# An antibody Fv against Thermofilum FlaG

## How the starting design sits

The starting design is an antibody Fv set against the flagellar biosynthesis protein FlaG from an unclassified Thermofilum, possibly a single domain of it.

Target: MLAYIWIIGYQGTLTQQASAQQLQERIKIEAVGYSGTNLDVYIRNIGDIQVTIDAVYVINPDGSVNNYVSSLGATLTPGQMGTIQVSGVTLTAGNTYVVKVVTAKGTEATYTWTYRT

Starting design: VH: DVQLQESGPSLVKPSQTLSLTCSVTGDSITDDFWSWIRKFPGNRLEYMGYVLSSDSPDYNPSLKSRISITRDTSKNQYYLDLNSVTTEDTATYYCANIPRNYWGQGTLVTVSA VL: DIVLTQSPATLSVTPGNSVSLSCRASQSVLSQLHWYQQKSHESPRLLIKYASTRESGIPSRFSGSGSGTDFTLSINSVETEDFGMYFCQQDLVMITTFGGGTKLEIK

Predicted starting complex, target first:
Amino acid sequence: MLAYIWIIGYQGTLTQQASAQQLQERIKIEAVGYSGTNLDVYIRNIGDIQVTIDAVYVINPDGSVNNYVSSLGATLTPGQMGTIQVSGVTLTAGNTYVVKVVTAKGTEATYTWTYRT
Amino acid sequence: DVQLQESGPSLVKPSQTLSLTCSVTGDSITDDFWSWIRKFPGNRLEYMGYVLSSDSPDYNPSLKSRISITRDTSKNQYYLDLNSVTTEDTATYYCANIPRNYWGQGTLVTVSA
Amino acid sequence: DIVLTQSPATLSVTPGNSVSLSCRASQSVLSQLHWYQQKSHESPRLLIKYASTRESGIPSRFSGSGSGTDFTLSINSVETEDFGMYFCQQDLVMITTFGGGTKLEIK
């Protein structure tokens, strides 16, 4: 029985020289777990400054939003990991999905995977 | 049908290393969070840490210098090593996968001179 | 560090009466607050997940409410099998933390 769909954590994309604050924020999606109705997204602050997670989106193959949570205000200090649940998520085996995590300052991390049972 | 079972010594002397094994049946430990939790005699629970599929463990800061959580996927087991124990480490130790709500039965470890 | 403070530490109740147990977080945990029961010599038993969702197989006399920093577990018409320890747990920020517990004892 499969428990979760695993994402090998990829560091979010930061624009070089956009600002010193954006350059310093670094987040990583460590793992994603799916319970059949909810998606748990595990996010680590791998940078040197505090970040505030604002939103998490689950994106369908066609680019539409499966579901999301926003206005989270979840603060992570350097090295800390947080977990954010997106409820009401319906995934179909064989389809490719994207999770996108956005900080209050606009830093993003994404991961794309194909859901398999 | 997933089962977690703790094993190891029930008595450890101060300054030694407490070493426990969690044997998992019914699922593979190559994915997911696999954790150790302990309950002290006063019924306080403490999350000790976890190991993830990437072998990137994360530990309770209060234990960080003394704790190691590792796994052996070929045996479907994961382990707790807690160094330099004192009598304050006397507790019931549980292995668990909290997101899936799986818990072992717990094993009491007494640290006594 | 997110500290969960449970109150009261001990609650004595006559079976049939209703009780409420409190858990307060030192900072917002959104709705990522879960409730466990632990009886003597048993592993923790999940009762309520995500503040208000009852786990499968948990009697309807258990309910949860709250968000942010203040959370309540309610037990309507307490039964004798309900005595034991109750813990809240947050998983918004890893390392996950547990509250100090409330002991529910039958008066």

All structures and binding outcomes here come from computation, not experiment. Residues are numbered sequentially along each chain, without an antibody numbering scheme.

CDR-L3 runs along a target strand, with backbone hydrogen bonds from VL L92 to target T83 and from VL M94 to target M81. Beside it, VH F33 packs against target W6, Y42 and M81, while VH Y50 and D58 engage target R44. Each variant is made from, and compared with, the best design so far, called the incumbent.

## Contacts around target Y4, W6 and L72

The first variant combines VH D32R with VL L92I. The aspartate rests against target W6, and the leucine against target A74. Predicted binding is about unchanged. The arginine lies against target A31 instead, and the isoleucine keeps both the A74 contact and the backbone bond to T83, as a similar hydrophobic residue might. The starting design remains the incumbent.

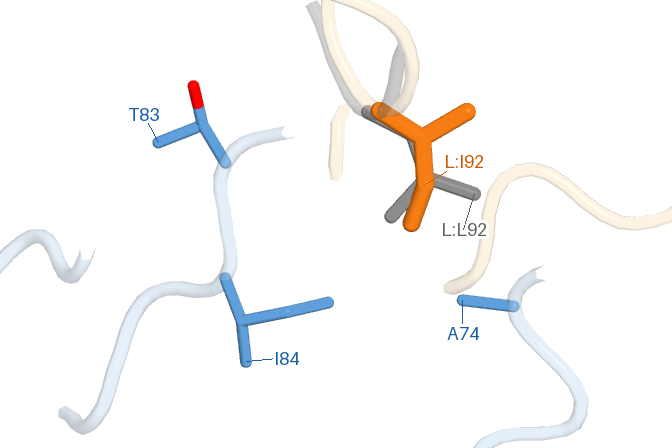
VL L92I beside target A74, T83 and I84, with the old side chain gray, the new one orange and target residues blue. Here and below, any dashes link polar atoms that lie close in one sampled model; only those that persist from model to model count as bonds in the text.

VL L30Y replaces a leucine that leans on target L72. This variant is predicted to bind more weakly, even though the tyrosine hydrogen-bonds to the backbone of target L72 and G73 and reaches A74. The added contacts do not explain the loss, and the leucine stays.

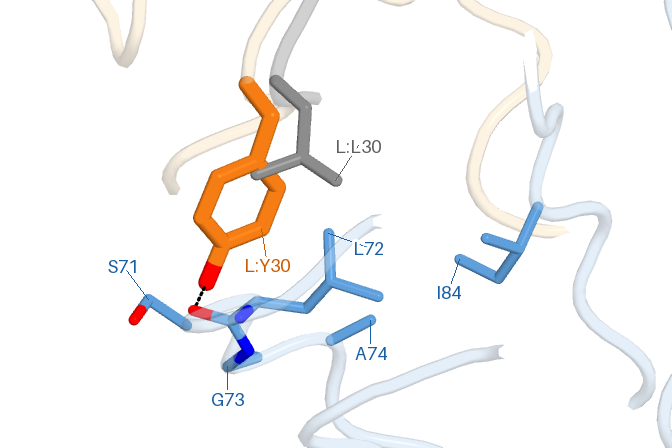
VL L30Y with target S71, L72, G73, A74 and I84.

VH R100A shortens the CDR-H3 arginine that lies against target Y4. In silico, the variant is level with the incumbent. Alanine only grazes Y4, suggesting that the original contact contributes little. The swap is not kept.

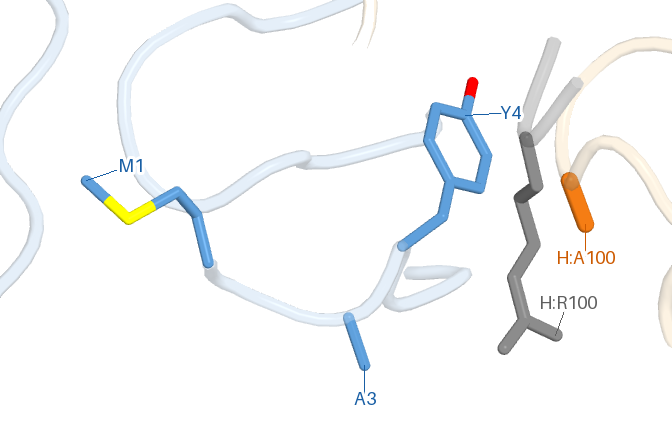
VH R100A near target M1, A3 and Y4.

VH D32G/VL V93I alters the residues touching target W6 and Q80, respectively. The prediction hardly moves, and the incumbent stands. Glycine makes no lasting contact, so the aspartate appears dispensable, while isoleucine, β-branched like valine, still meets Q80.

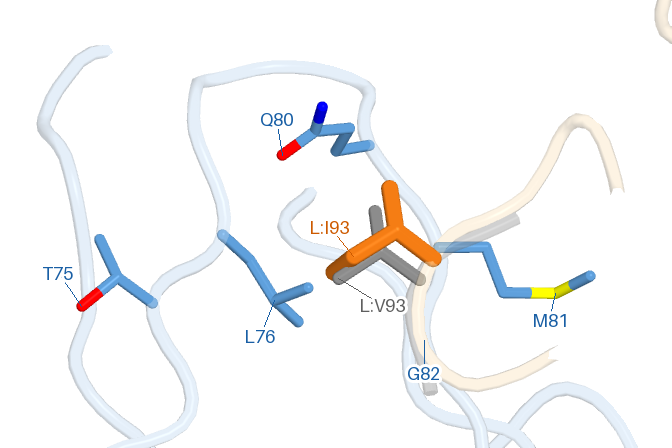
VL V93I with target T75, L76 and Q80 to G82.

## CDR-L3 and the surrounding loops

In VH L52A/VL V93D, the leucine being replaced only brushes target E30, and the valine sits against target Q80. The variant underperforms severely in silico, and no reliable pose emerges. A charge in the middle of the paired CDR-L3 segment may be costly, but the loss of leucine bulk could also be responsible. Both swaps are discarded.

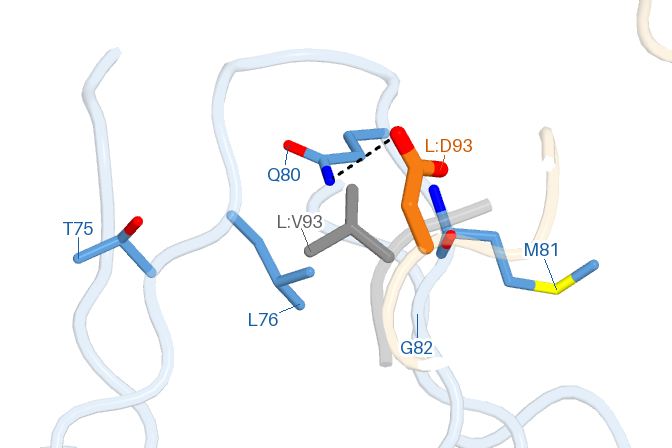
VL V93D with target T75, L76 and Q80 to G82.

VL L92F puts an aromatic ring in place of the leucine on target A74. It performs much like the incumbent in silico and is not adopted. The ring adds target L76 and G82 and preserves the backbone bond, but VL L30 moves off target L72 and VH Y50 off target M81. Gains and losses may cancel.

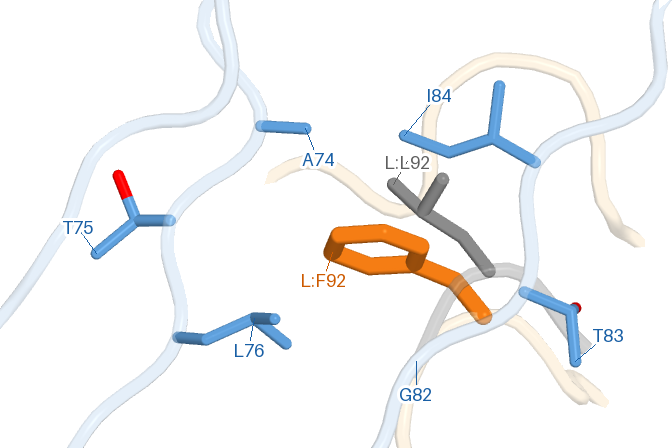
VL L92F among target A74 to L76 and G82 to I84.

VH D27V changes a CDR-H1 aspartate with no persistent target contact. Predicted binding is similar, so the aspartate stays. The valine finds no partner either. A hydrogen bond from VL Y50 to target D40 disappears, apparently at little cost.

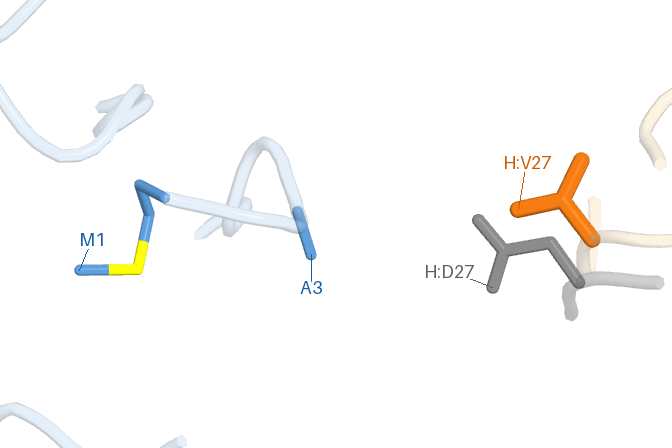
VH D27V with target M1 and A3.

VH D31N/VL L30Y joins a swap at another unengaged aspartate to the tyrosine swap opposite target L72. The pair is predicted to bind far more weakly and is dropped. The asparagine touches target I8, and the tyrosine again bonds to the backbone of L72 and G73. L30Y was already unfavorable alone; the steeper fall may involve D31N, though the contacts do not show how.

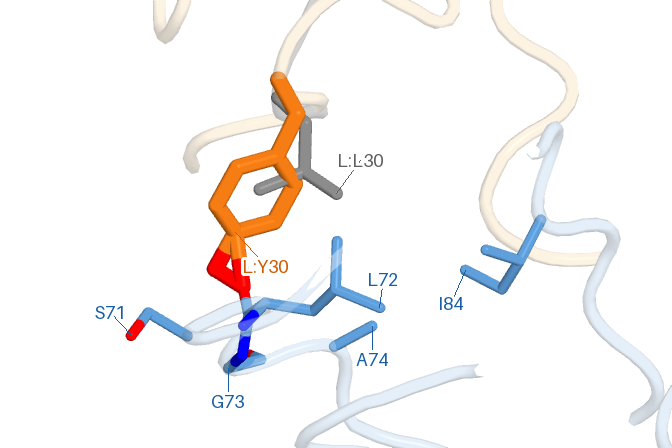
VL L30Y, from the double variant, with target S71 to A74 and I84.

## The CDR3 backbones and CDR-H2

VH P99Y replaces a proline that skims target Y4 and Y42. The variant underperforms in silico and is set aside. The tyrosine does settle against Y42, while the bond from VL Y50 to target D40 is lost. Since that bond also vanished harmlessly with VH D27V, a likelier cause is that proline helps shape this short CDR-H3.

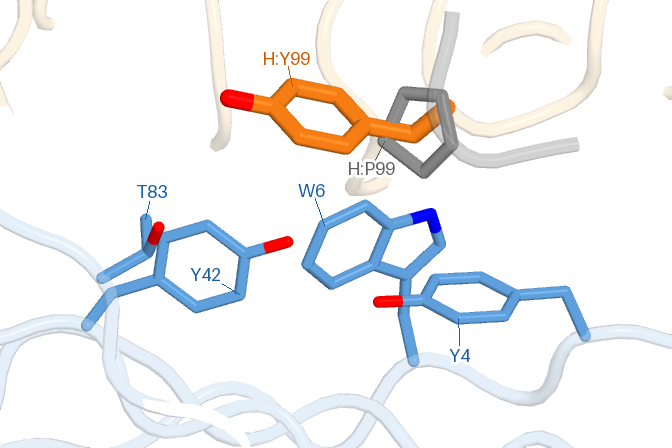
VH P99Y with target Y4, W6, Y42 and T83.

VL L92P returns to the leucine that touches target A74 and pairs with the T83 backbone. Predicted binding is much weaker, with no dependable pose, and the swap is rejected. Proline lacks an amide hydrogen and restricts the main chain, so it probably disrupts the pairing that isoleucine and phenylalanine both preserved.

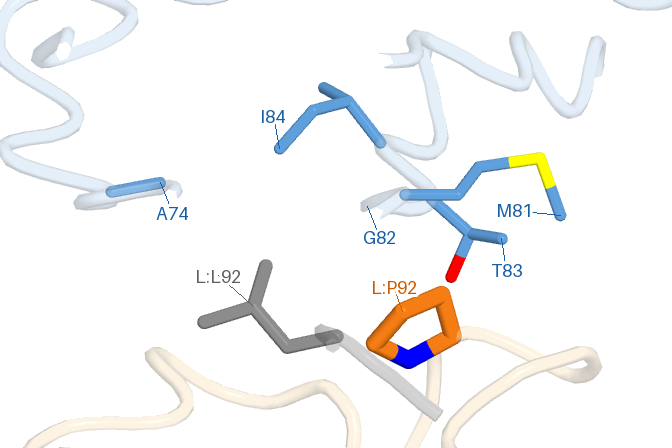
VL L92P laid onto the earlier design's pose, with target A74 and M81 to I84.

VH S53N enlarges a serine that makes no stable target contact. The variant ties with the incumbent in silico. Asparagine scarcely reaches target I8, probably too lightly to matter, and is not retained.

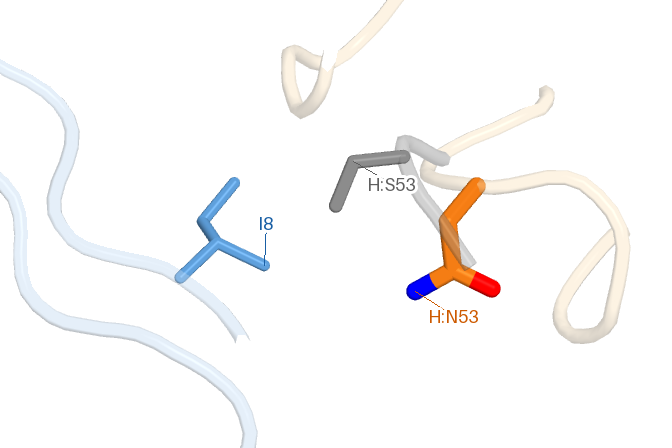
VH S53N near target I8, with the old binder laid onto the new pose.

VL Y50W/V93P changes the tyrosine that hydrogen-bonds to target D40 and Q85, along with the valine on target Q80. It is predicted to bind far more weakly and cannot be placed with confidence. Proline may again distort CDR-L3, though the bulkier tryptophan could share the blame. Neither swap goes forward.

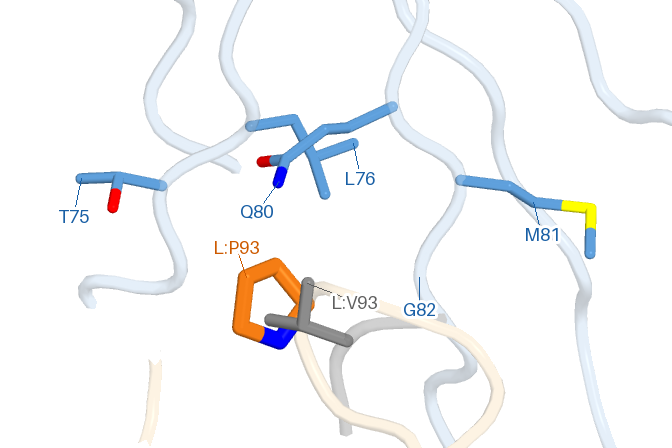
VL V93P with target T75, L76 and Q80 to G82.

## The target strand from M81 to Q85, and A31

VL Q32Y replaces a glutamine that hydrogen-bonds to target T83, including its backbone. This variant is predicted to bind more tightly and becomes the incumbent. The tyrosine lies against target I84 and Q85 and bonds to the Q85 backbone, while VL Y50 loses its bond to target D40. A rigid ring that covers nonpolar surface and still offers a hydrogen bond plausibly suits this strand better than a flexible amide.

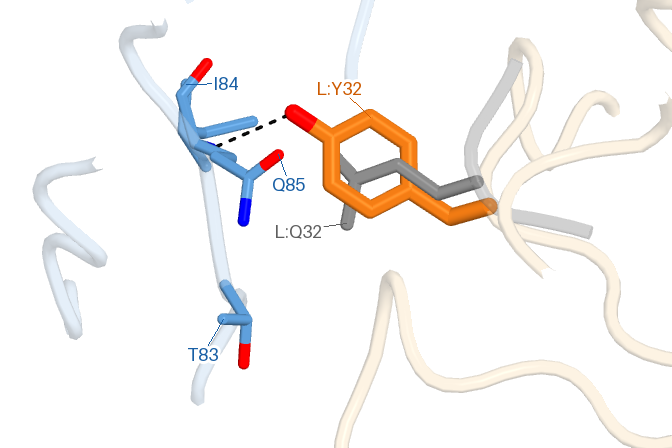
VL Q32Y alongside target T83, I84 and Q85.

VH L52F alters a leucine that, in the new incumbent, just grazes target W6 and A31. The variant outperforms in silico, and the swap is carried forward. Phenylalanine packs against A31, probably filling space that leucine could not.

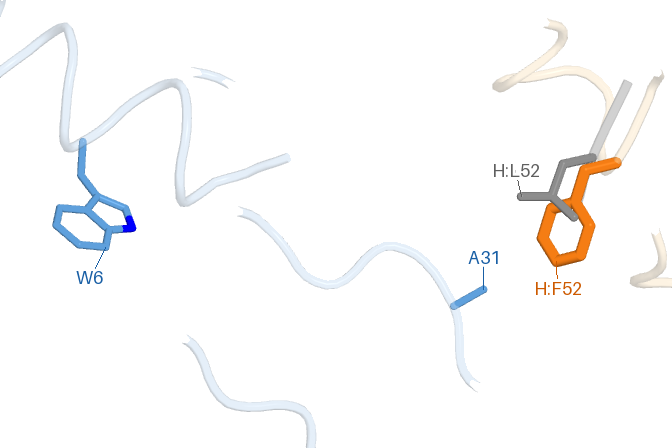
VH L52F with target W6 and A31.

VL D91S/M94I changes an aspartate now in only faint contact with target T83 and the methionine that sits on target M81. Together the swaps are predicted to bind more tightly, and both join the incumbent. Serine remains marginal at T83, whereas isoleucine keeps the backbone bond to M81 and contacts target Y42, M81, G82 and T83. Broader packing by a strand-favoring residue is a plausible cause, but removing the charge may also help, and neither swap is tested alone.

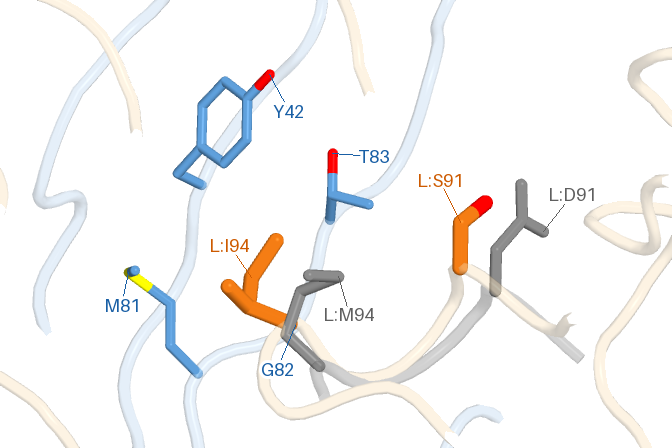
VL M94I and D91S with target Y42, M81, G82 and T83.

## CDR-H2 and the contact at target Q80

VH S53W/VL V93T replaces a serine at the fringe of target I8 and the valine on target Q80. Predicted binding stays about the same, so the incumbent holds. Tryptophan covers target I8 and A31, but threonine makes only glancing contacts around Q80, and VL I94 loses target G82. These effects may offset each other.

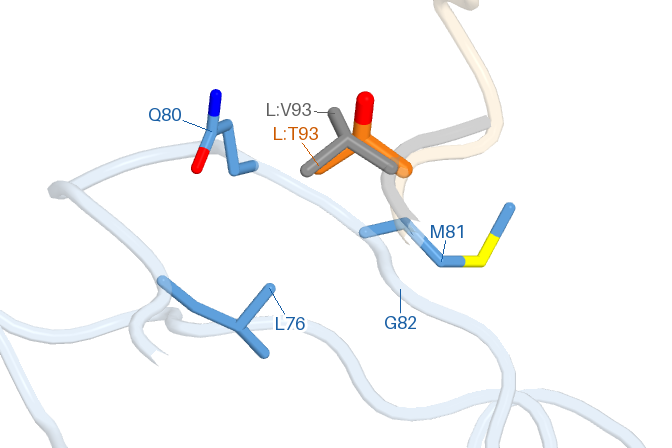
VL V93T with target L76, Q80, M81 and G82.

VH D58I/VL V93I swaps the aspartate that forms a salt bridge with target R44, and again the valine on target Q80. The variant underperforms in silico and is not kept. VL I93 maintains its contact, but VH I58 hardly reaches R44, and VH Y50 loses its hydrogen bond to that arginine. A new bond from the VH D31 backbone to target W6 does not compensate. Because V93I was tolerated in an earlier pair, the lost R44 interactions are the likelier cause.

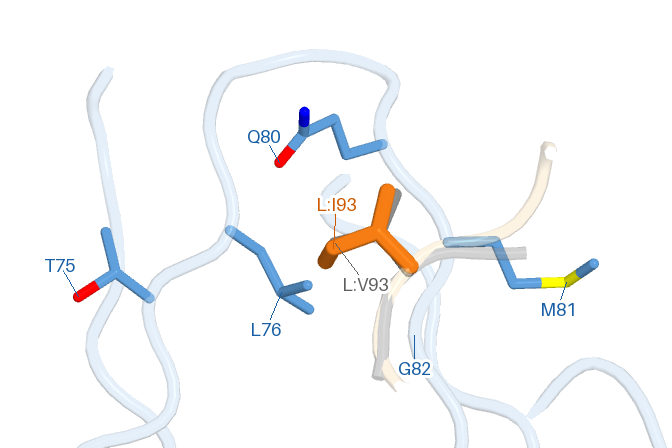
VL V93I, from the variant with VH D58I, beside target T75, L76 and Q80 to G82.

## What the FlaG surface asks of a binder

The best design carries VH L52F and VL Q32Y/D91S/M94I. It is predicted to bind much more tightly than the starting design, and its interface is modelled with confidence.

Final design: VH: DVQLQESGPSLVKPSQTLSLTCSVTGDSITDDFWSWIRKFPGNRLEYMGYVFSSDSPDYNPSLKSRISITRDTSKNQYYLDLNSVTTEDTATYYCANIPRNYWGQGTLVTVSA VL: DIVLTQSPATLSVTPGNSVSLSCRASQSVLSYLHWYQQKSHESPRLLIKYASTRESGIPSRFSGSGSGTDFTLSINSVETEDFGMYFCQQSLVIITTFGGGTKLEIK

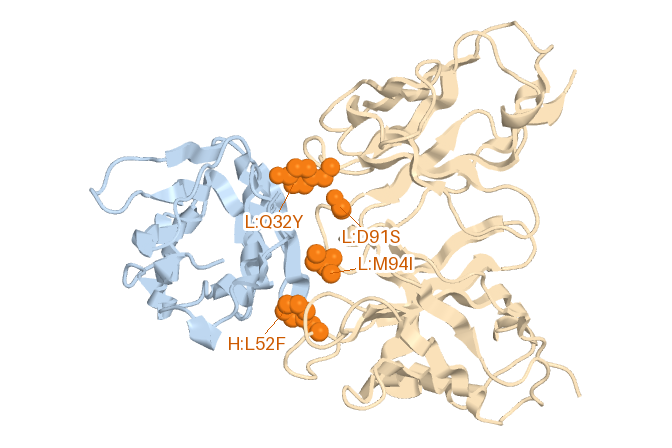
The whole final complex, with the target pale blue, the binder pale orange and side chains that differ from the start as orange spheres.

The predictions favor a CDR-L3 that pairs with the backbone of target M81 and T83. Along it, VL 92 accepts leucine, isoleucine or phenylalanine, VL 93 accepts a β-branched residue, and isoleucine at VL 94, tested with serine at VL 91, fits against target Y42 and M81.

Around this core, they favor aromatic side chains: tyrosine at VL 32 for target I84 and Q85, and phenylalanine at VH 52 for target A31 and W6. VH F33, never varied, continues to cover target W6, Y42 and M81. Target R44 appears to need polar partners, supplied by VH D58 and Y50.

The predictions disfavor proline at VL 92 and tyrosine at VL 30 or VH 99. Proline or aspartate at VL 93 is also suspect, although each was tried only with another swap. The substitutions tried at VH 27, 32, 53 and 100 make little difference, and extra contacts alone are no guarantee of tighter predicted binding.